Target, transglutaminase-like domain-containing protein: MMTPARIRRAVRAAPAADPTTAPTRILDHDHPDVRRFLRSIDREAGPRERDPQEYLRAAHRRIRDAIRPVYSMADTRSVSGTLRRGRGSCSQRFAVLEAAARARGIPTRSRGLVMDGEFWYPRFPMLRRAVPRFVLLAWPELRLDGEWVSVTRALAGPGRADAGPSFGNAGAETLFDAVGRGAADWRAAGVQGCACDDAAFARFVRRDLGTHSSRDELFARYGQNLPGPVRLAVEPLFGRWSAGATSR

Starting minibinder: SEEEEETREALKTIVWYMVTDDGADLKNKEEIRKYLKKNGINVTDEQLDFMFELYKLVKKEFGQ

Modelled complex:
Amino acid sequence: MMTPARIRRAVRAAPAADPTTAPTRILDHDHPDVRRFLRSIDREAGPRERDPQEYLRAAHRRIRDAIRPVYSMADTRSVSGTLRRGRGSCSQRFAVLEAAARARGIPTRSRGLVMDGEFWYPRFPMLRRAVPRFVLLAWPELRLDGEWVSVTRALAGPGRADAGPSFGNAGAETLFDAVGRGAADWRAAGVQGCACDDAAFARFVRRDLGTHSSRDELFARYGQNLPGPVRLAVEPLFGRWSAGATSR
Amino acid sequence: SEEEEETREALKTIVWYMVTDDGADLKNKEEIRKYLKKNGINVTDEQLDFMFELYKLVKKEFGQ
């Protein structure tokens, strides 16, 4: 008489995390403070909302309302750190949007754009000497309905007007605001963009570095808007500042 | 030279970080040099002069 074979007891390893929806060090959407903020987005969108674009528009509005725009060079600050500070750059606010998307299972990736520093001259008319010549921008792309789209296309809603004023990067309106109304976009090959006037933004893109699975990967590869040799000289400082920023 | 230009771009970035992220309130060049040295960064007198002129401009616009 044979004892039945034991076929089970091997716990299957969880599938490898999807690099486009999983949390990252920057996109820490499993952090308790981030989960709390994400619940506020769900309340704004409504608990029955199933349309990913309506969710993303609600996330965009909540981020605008909750996170005061400031300038920051700390591109690697975690989303939890940005939320604790209650203020953030456009890069940091895009990171919050990416974390919200990933938490809802919407894939995100980062397109690295090398921006001409002249894009910021209208913001800093007296400070042109101080503006870096080149700035690395982690441009969000999202996967909707099986297609990669720009962040601007992802936020486009039915009935949203395309013909608002040009985005001049002056005054109170930030790039984060402008993408929400379709006033700034980058149309990479194979990515659906917005059918909008994006000349005020796209003309300042000097180089498209292609896509990376996350902004973490992009910034690890190209640094925080620093040339490689200089980054090595100051990297210990920025690492310490990024960690300190999360603690407040 | 290219190295000098890259260095000046890095110094600009550091000045921006000091003002916008660290909230530094530094009164003179010696305080900037002390801040930089505390953070492991050594600069020449010429580089310090450049940084101080930029610091004054950025701080005036965005100091907190």

All structures and binding effects here are computational predictions, not experimental measurements.

My guess from the modelling is that L54F weakens binding. In the starting design, which remains the baseline, Leu54 on binder helix 3 rests against target Arg129 and Ala130. The mutant has no reliable bound pose, so its contacts are unknown, but a rigid aromatic ring may be too bulky for this spot.

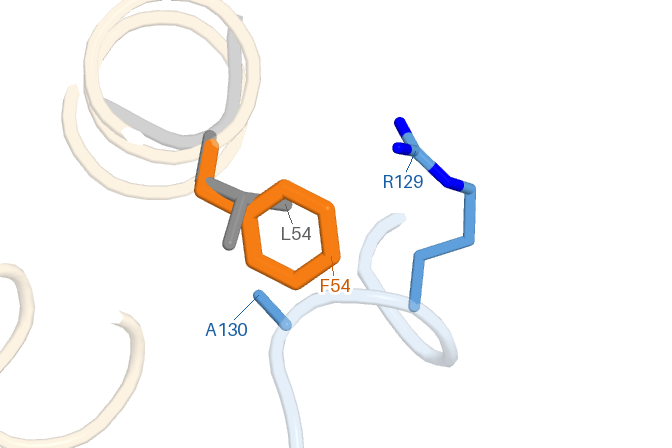
L54F laid onto the earlier pose, with the old side chain gray, the new one orange, and target Arg129 and Ala130 blue. Dashes in these pictures mark polar contacts in a single prediction; the text goes by what most predictions agree on, which may be fewer bonds.

Relative to the baseline, I14T seems to leave predicted complex formation about the same. Ile14 on binder helix 1 packs against target Val234, whereas the smaller threonine only grazes Leu226, Val230 and Val234. Binder Tyr17 and Tyr35 also lose contact with target Trp241, which suggests that this packing contributes little. The baseline keeps Ile14.

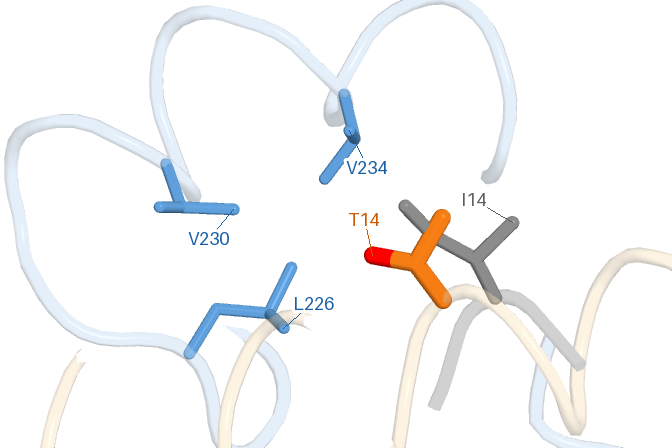
I14T beside target Leu226, Val230 and Val234.

With K12D included, the binder is expected to underperform the baseline. Lys12 on binder helix 1 hydrogen-bonds to the backbone of target Arg129 and Val131 and lies against Ala130. Aspartate is shorter and cannot donate hydrogen bonds to backbone carbonyls, which may be why the mutant cannot be placed with confidence. Lys12 stays.

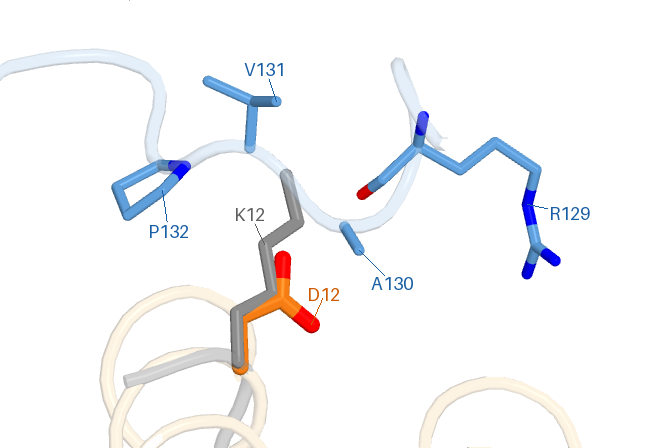
K12D laid onto the earlier pose, with target Arg129, Ala130, Val131 and Pro132.

The predicted effect of E6Y, I14T, Y17H and E61I on binding is detrimental. In the baseline, binder Glu6 touches target Pro227, Tyr17 meets target Met73, Phe238 and Trp241, and Glu61 touches target Leu127. The mutant has no dependable pose and is dropped. I14T alone is roughly neutral, so the cost probably comes from the other mutations or from the combination.

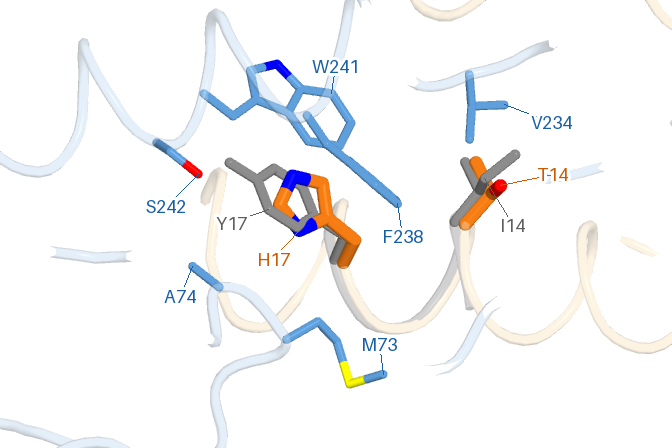
Y17H and I14T laid onto the earlier pose, near target Met73, Val234, Phe238 and Trp241.

Predicted effect on affinity, E61H: beneficial. Glu61 on binder helix 3 contacts target Leu127, while histidine reaches both Leu127 and Phe124. A largely neutral ring plausibly suits this hydrophobic patch better than a carboxylate does. The binder shifts, separating its Tyr17, Tyr35 and Phe62 from target Phe238, Trp241 and Leu127, respectively. E61H enters the baseline.

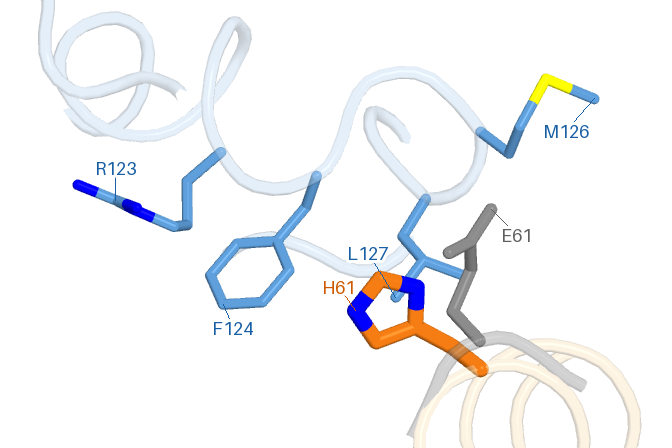
E61H with target Arg123, Phe124, Met126 and Leu127.

My guess from the modelling is that E6Y, A10R, Y17T and D22P together weaken binding greatly. All lie on binder helix 1, where Tyr17 packs against target Met73 and the others only brush the target. No trustworthy pose emerges. Losing the aromatic ring, crowding position 10 or putting proline in a helix could each do harm, and none of these mutations is kept.

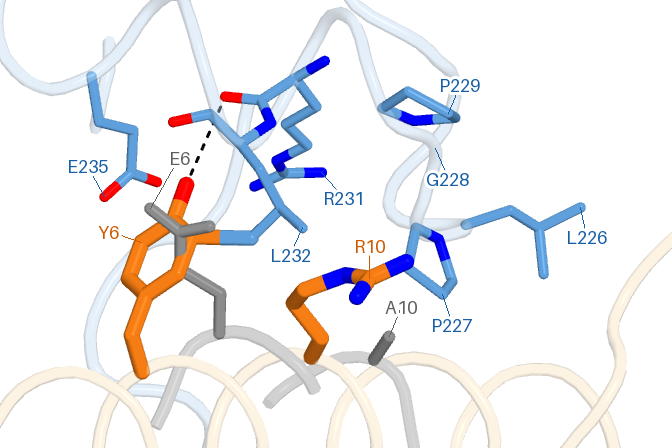
E6Y and A10R near target Leu226, Pro227, Arg231 and Glu235.

Relative to the baseline, E2D with H61E seems to disfavor the modelled complex. Binder position 2 makes no lasting contact as either residue. Restoring glutamate at position 61 keeps target Leu127 but gives up Phe124, which supports the case for histidine. As the pose moves, binder Glu5 gains a salt bridge to target Arg133 and binder Trp16 leaves target Tyr71. The baseline is unchanged.

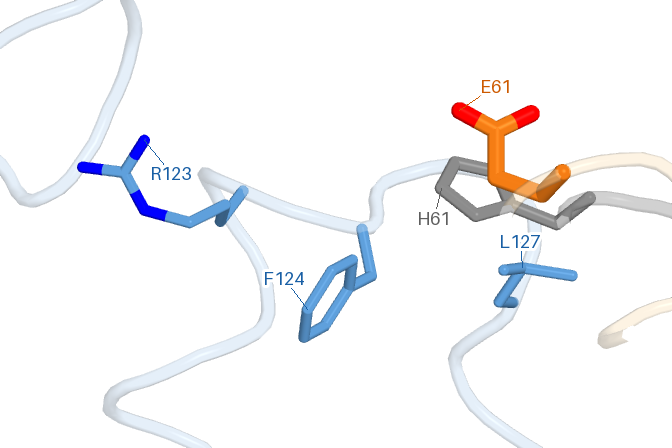
H61E with target Arg123, Phe124 and Leu127.

With D21L and Y35D included, the binder is expected to fall far short of the baseline. Asp21 on binder helix 1 hydrogen-bonds to target Ser72 and the backbone of Met73, which a leucine side chain cannot do. Tyr35 on binder helix 2 has no stable target contact, so D21L is the likelier cause, although it is not tested alone. The mutant lacks a credible pose and is discarded.

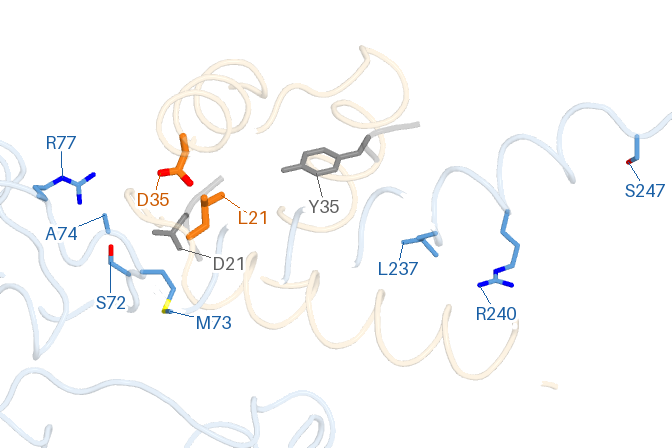
D21L and Y35D with target Ser72, Met73, Arg77, Leu237 and Arg240.

The computed effect of E6F, T13Y, W16V and V58F on binding is strongly detrimental. Binder Trp16 nestles among target Tyr71, Met73, Phe124, Leu127, Ala130 and Val131, and hydrogen-bonds to the Ala130 backbone. Valine can neither fill that space nor make that bond. The new aromatic rings may also crowd the interface, notably where binder Thr13 meets target Met73 and Leu226. The pose is unresolved, the causes cannot be separated, and the baseline stands.

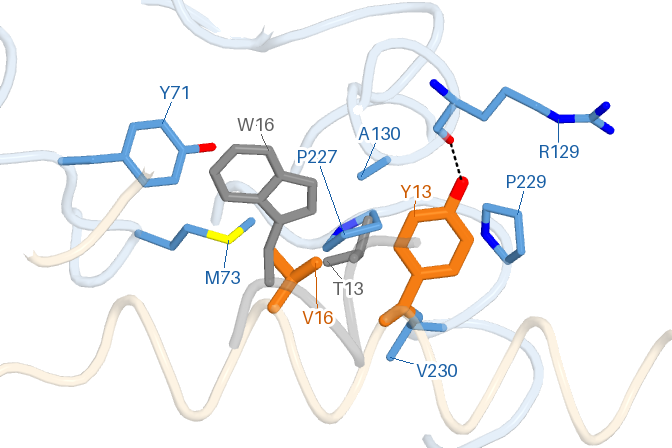
T13Y and W16V with target Tyr71, Met73, Ala130 and Pro227.

Predicted effect on affinity, T13V with L54I: beneficial. Binder Thr13 contacts target Met73 and Leu226, and in a shifted pose valine sits against Met73, Pro132 and Val234. Swapping a hydroxyl for a methyl preserves the shape and probably suits these nonpolar neighbors. At binder position 54, isoleucine keeps target Ala130 but lets go of Arg129. Both mutations join the baseline, and their separate contributions are unknown.

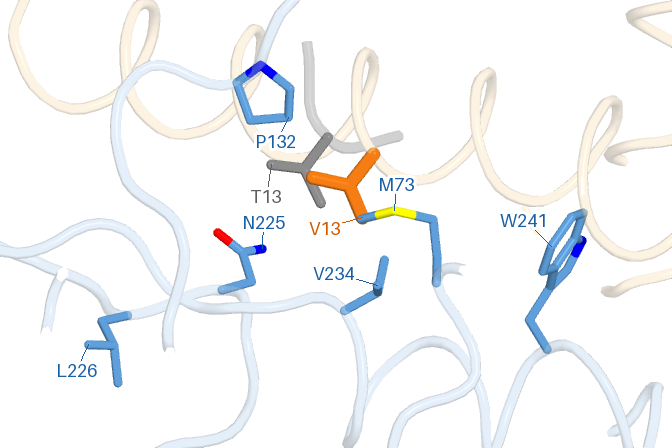
T13V with target Met73, Pro132, Leu226 and Val234.

My guess from the modelling is that K12V, M18L, D21N and N39I sharply weaken binding. Valine cannot make the hydrogen bonds from binder Lys12 to the target backbone, and asparagine lacks the charge that pairs binder Asp21 with target Arg77 in this baseline. Binder Met18 skims target Trp241, and binder Asn39 leans on it. The polar losses are plausible causes, but there is no reliable pose to check them against. Nothing is carried forward.

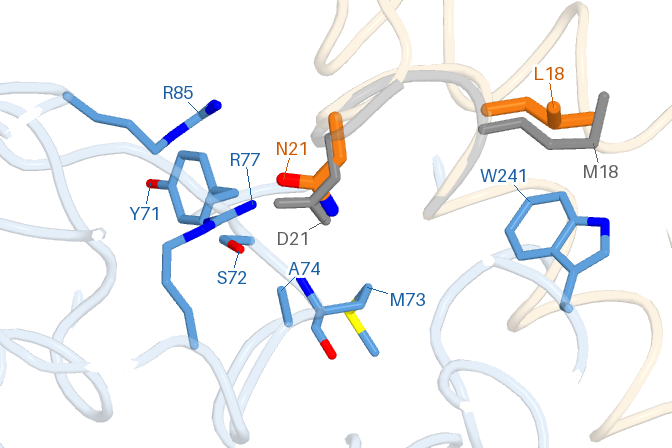
D21N and M18L laid onto the earlier pose, near target Ser72, Met73, Arg77 and Trp241.

Relative to the baseline, E3K, A10H, T20V and K34A seem to favor the modelled complex. Binder Ala10 has no persistent contact, whereas histidine extends to target Leu226, Pro227 and Val230. Binder position 20 touches target Tyr71 as either residue, and positions 3 and 34 remain without a regular partner. Binder Lys12 also gains packing against target Ala130 and Pro132. The reach of histidine is an attractive explanation, though unproven, and the whole set enters the baseline.

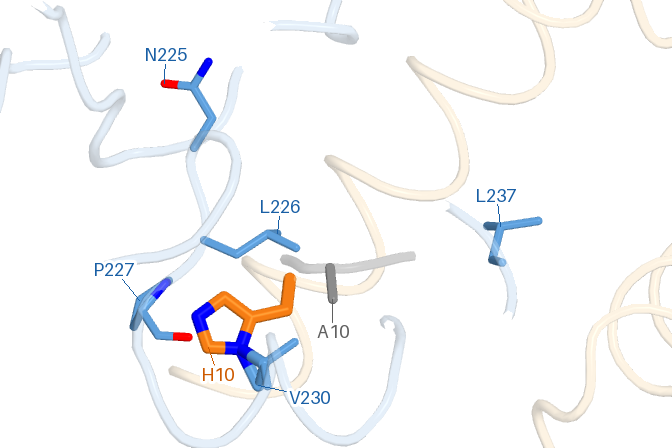
A10H with target Asn225, Leu226, Pro227 and Val230.

With I41Y, I54V, L57V and V58I included, the binder is expected to trail the baseline by a wide margin. Ile41, in a binder loop, packs against target Leu237, while tyrosine only skims that area. On binder helix 3, Val54 retains target Ala130, and Val57 and Ile58 make firmer contact than before with target Leu127 and Ala130, respectively. These contacts do not explain so large a loss. The mutant is set aside.

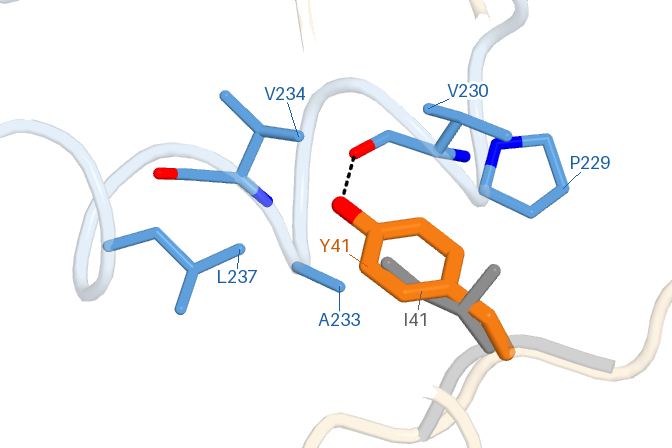
I41Y with the old binder laid onto the new pose, near target Pro229, Val230, Val234 and Leu237.

The predicted effect of D21N and D22Q on binding is strongly detrimental. Binder Asn21 preserves the hydrogen bonds to target Ser72 and the Met73 backbone, while binder position 22 trades a salt bridge with target Arg240 for packing against Phe238. The pose shifts, and binder His10, Lys12 and Val13 part from target Leu226, Pro132 and Met73, respectively. Negative charge at this end of helix 1 may therefore matter beyond hydrogen bonding. Both aspartates stay.

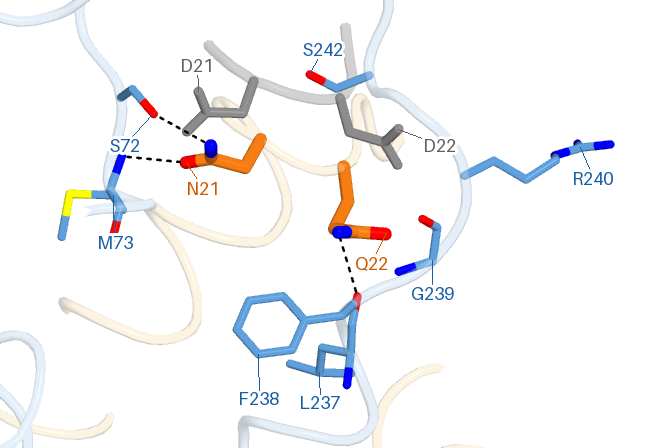
D21N and D22Q with target Ser72, Met73, Phe238 and Arg240.

Predicted effect on affinity, E9F, V13L, N39L and L57Y: strongly detrimental. Binder Glu9 lies along target Arg133 and hydrogen-bonds to its backbone, a bond that a phenylalanine side chain cannot make. Leucine may overfill the space that binder Val13 occupies among target Met73, Pro132 and Leu226. Binder Asn39 touches target Leu237, and binder Leu57 makes only glancing contact. The mutant has no convincing pose to help apportion the loss, and it is not kept.

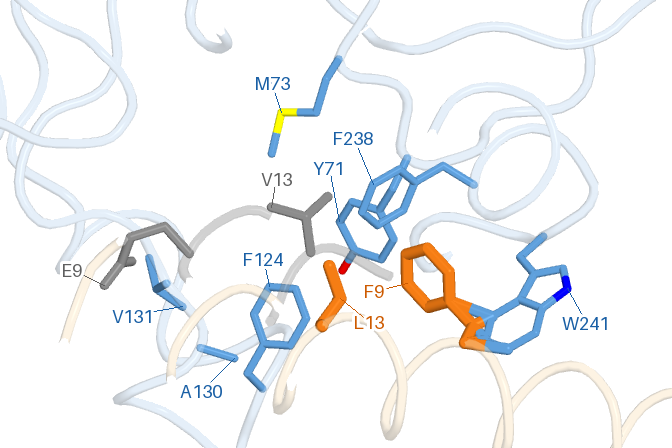
V13L and E9F with target Tyr71, Met73, Phe124 and Val131.

My guess from the modelling is that E2D, E46D, M51A and V58L strengthen binding. Val58 on binder helix 3 hardly reaches target Leu127 and Ala130, while the longer leucine settles against Leu127. The other mutated positions have no lasting contact before or after, so V58L is the likeliest contributor, though indirect effects are possible. In the shifted pose, binder His10 leaves target Leu226 and Pro227, and binder Ile14 leaves target Val234. This mutant becomes the baseline.

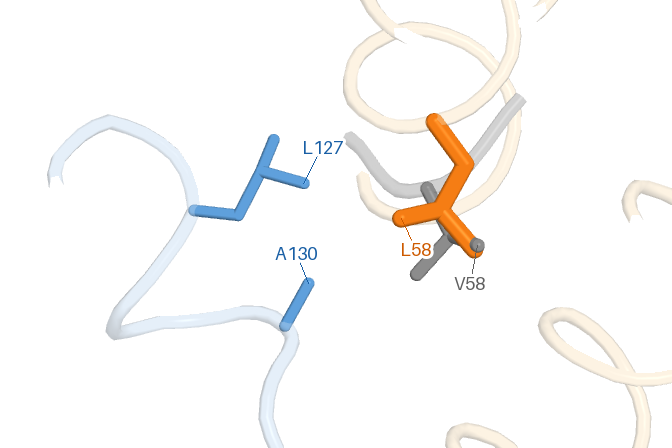
V58L with target Leu127 and Ala130.

Relative to the baseline, E5D with D21M seems to strongly disfavor the modelled complex. Binder Glu5 forms a salt bridge with target Arg133 that aspartate, probably too short, does not maintain. Binder Met21 packs against target Met73 but forfeits the hydrogen bonds to that backbone and to Ser72. The binder moves, and its Leu58 gains target Ala130, while its Lys12, Tyr17 and Phe62 lose target Pro132, Met73 and Phe124, respectively. Either mutation could be responsible, and neither is adopted.

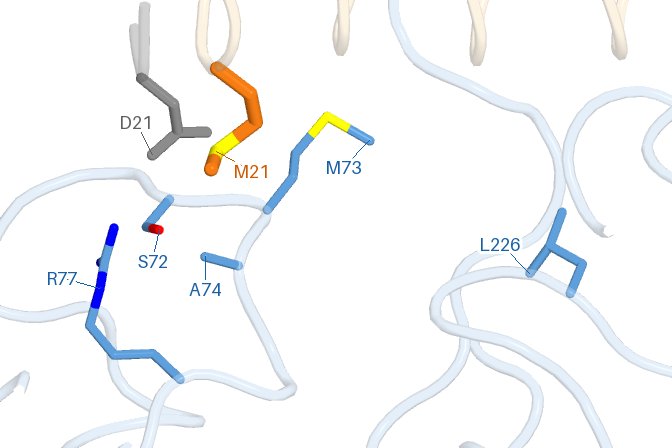
D21M with target Ser72, Met73, Ala74 and Arg77.

The best design overall carries E2D, E3K, A10H, T13V, T20V, K34A, E46D, M51A, L54I, V58L and E61H. It has a confidently modelled interface and is predicted to bind far better than the starting design.

Final sequence: SDKEEETREHLKVIVWYMVVDDGADLKNKEEIRAYLKKNGINVTDDQLDFAFEIYKLLKKHFGQ

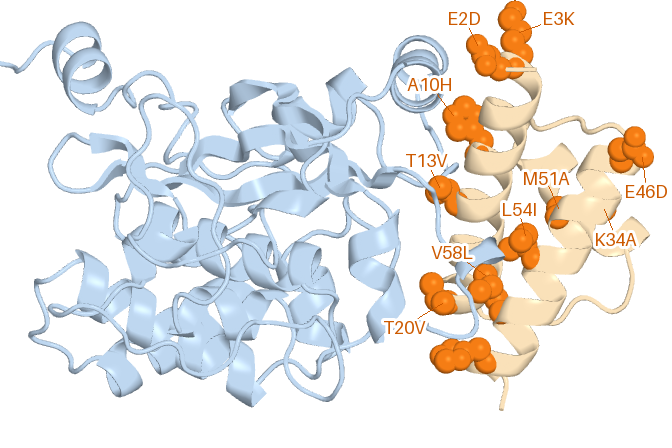
The whole final complex, with the target pale blue, the binder pale orange and side chains that differ from the start as orange spheres.

The predictions favor a binder whose helix 1 flanks a hydrophobic center with polar anchors. Binder Glu5 and Glu9 offer long acidic side chains to target Arg133, binder Lys12 donates hydrogen bonds to the backbone of target Arg129 and Val131, and binder Asp21 accepts them from target Ser72 and the Met73 backbone. In the center, the binder's small, nonpolar Val13 and aromatic Trp16 and Tyr17 gather around target Met73, with Trp16 also reaching target Phe124 and the Ala130 backbone. Binder His10 ends up against target Glu235, though its partners vary with the pose.

On helix 3, the predictions favor uncharged side chains of matching size: binder Ile54 against target Ala130, Leu58 and His61 against target Leu127, and Phe62 against target Phe124. Single mutations argue against aspartate at binder position 12, phenylalanine at 54 and glutamate at 61. Combined mutants add less specific warnings against replacing the binder's Asp21, shortening its Glu5, removing the rings of its Trp16 or Tyr17, and putting a bulky residue at position 13.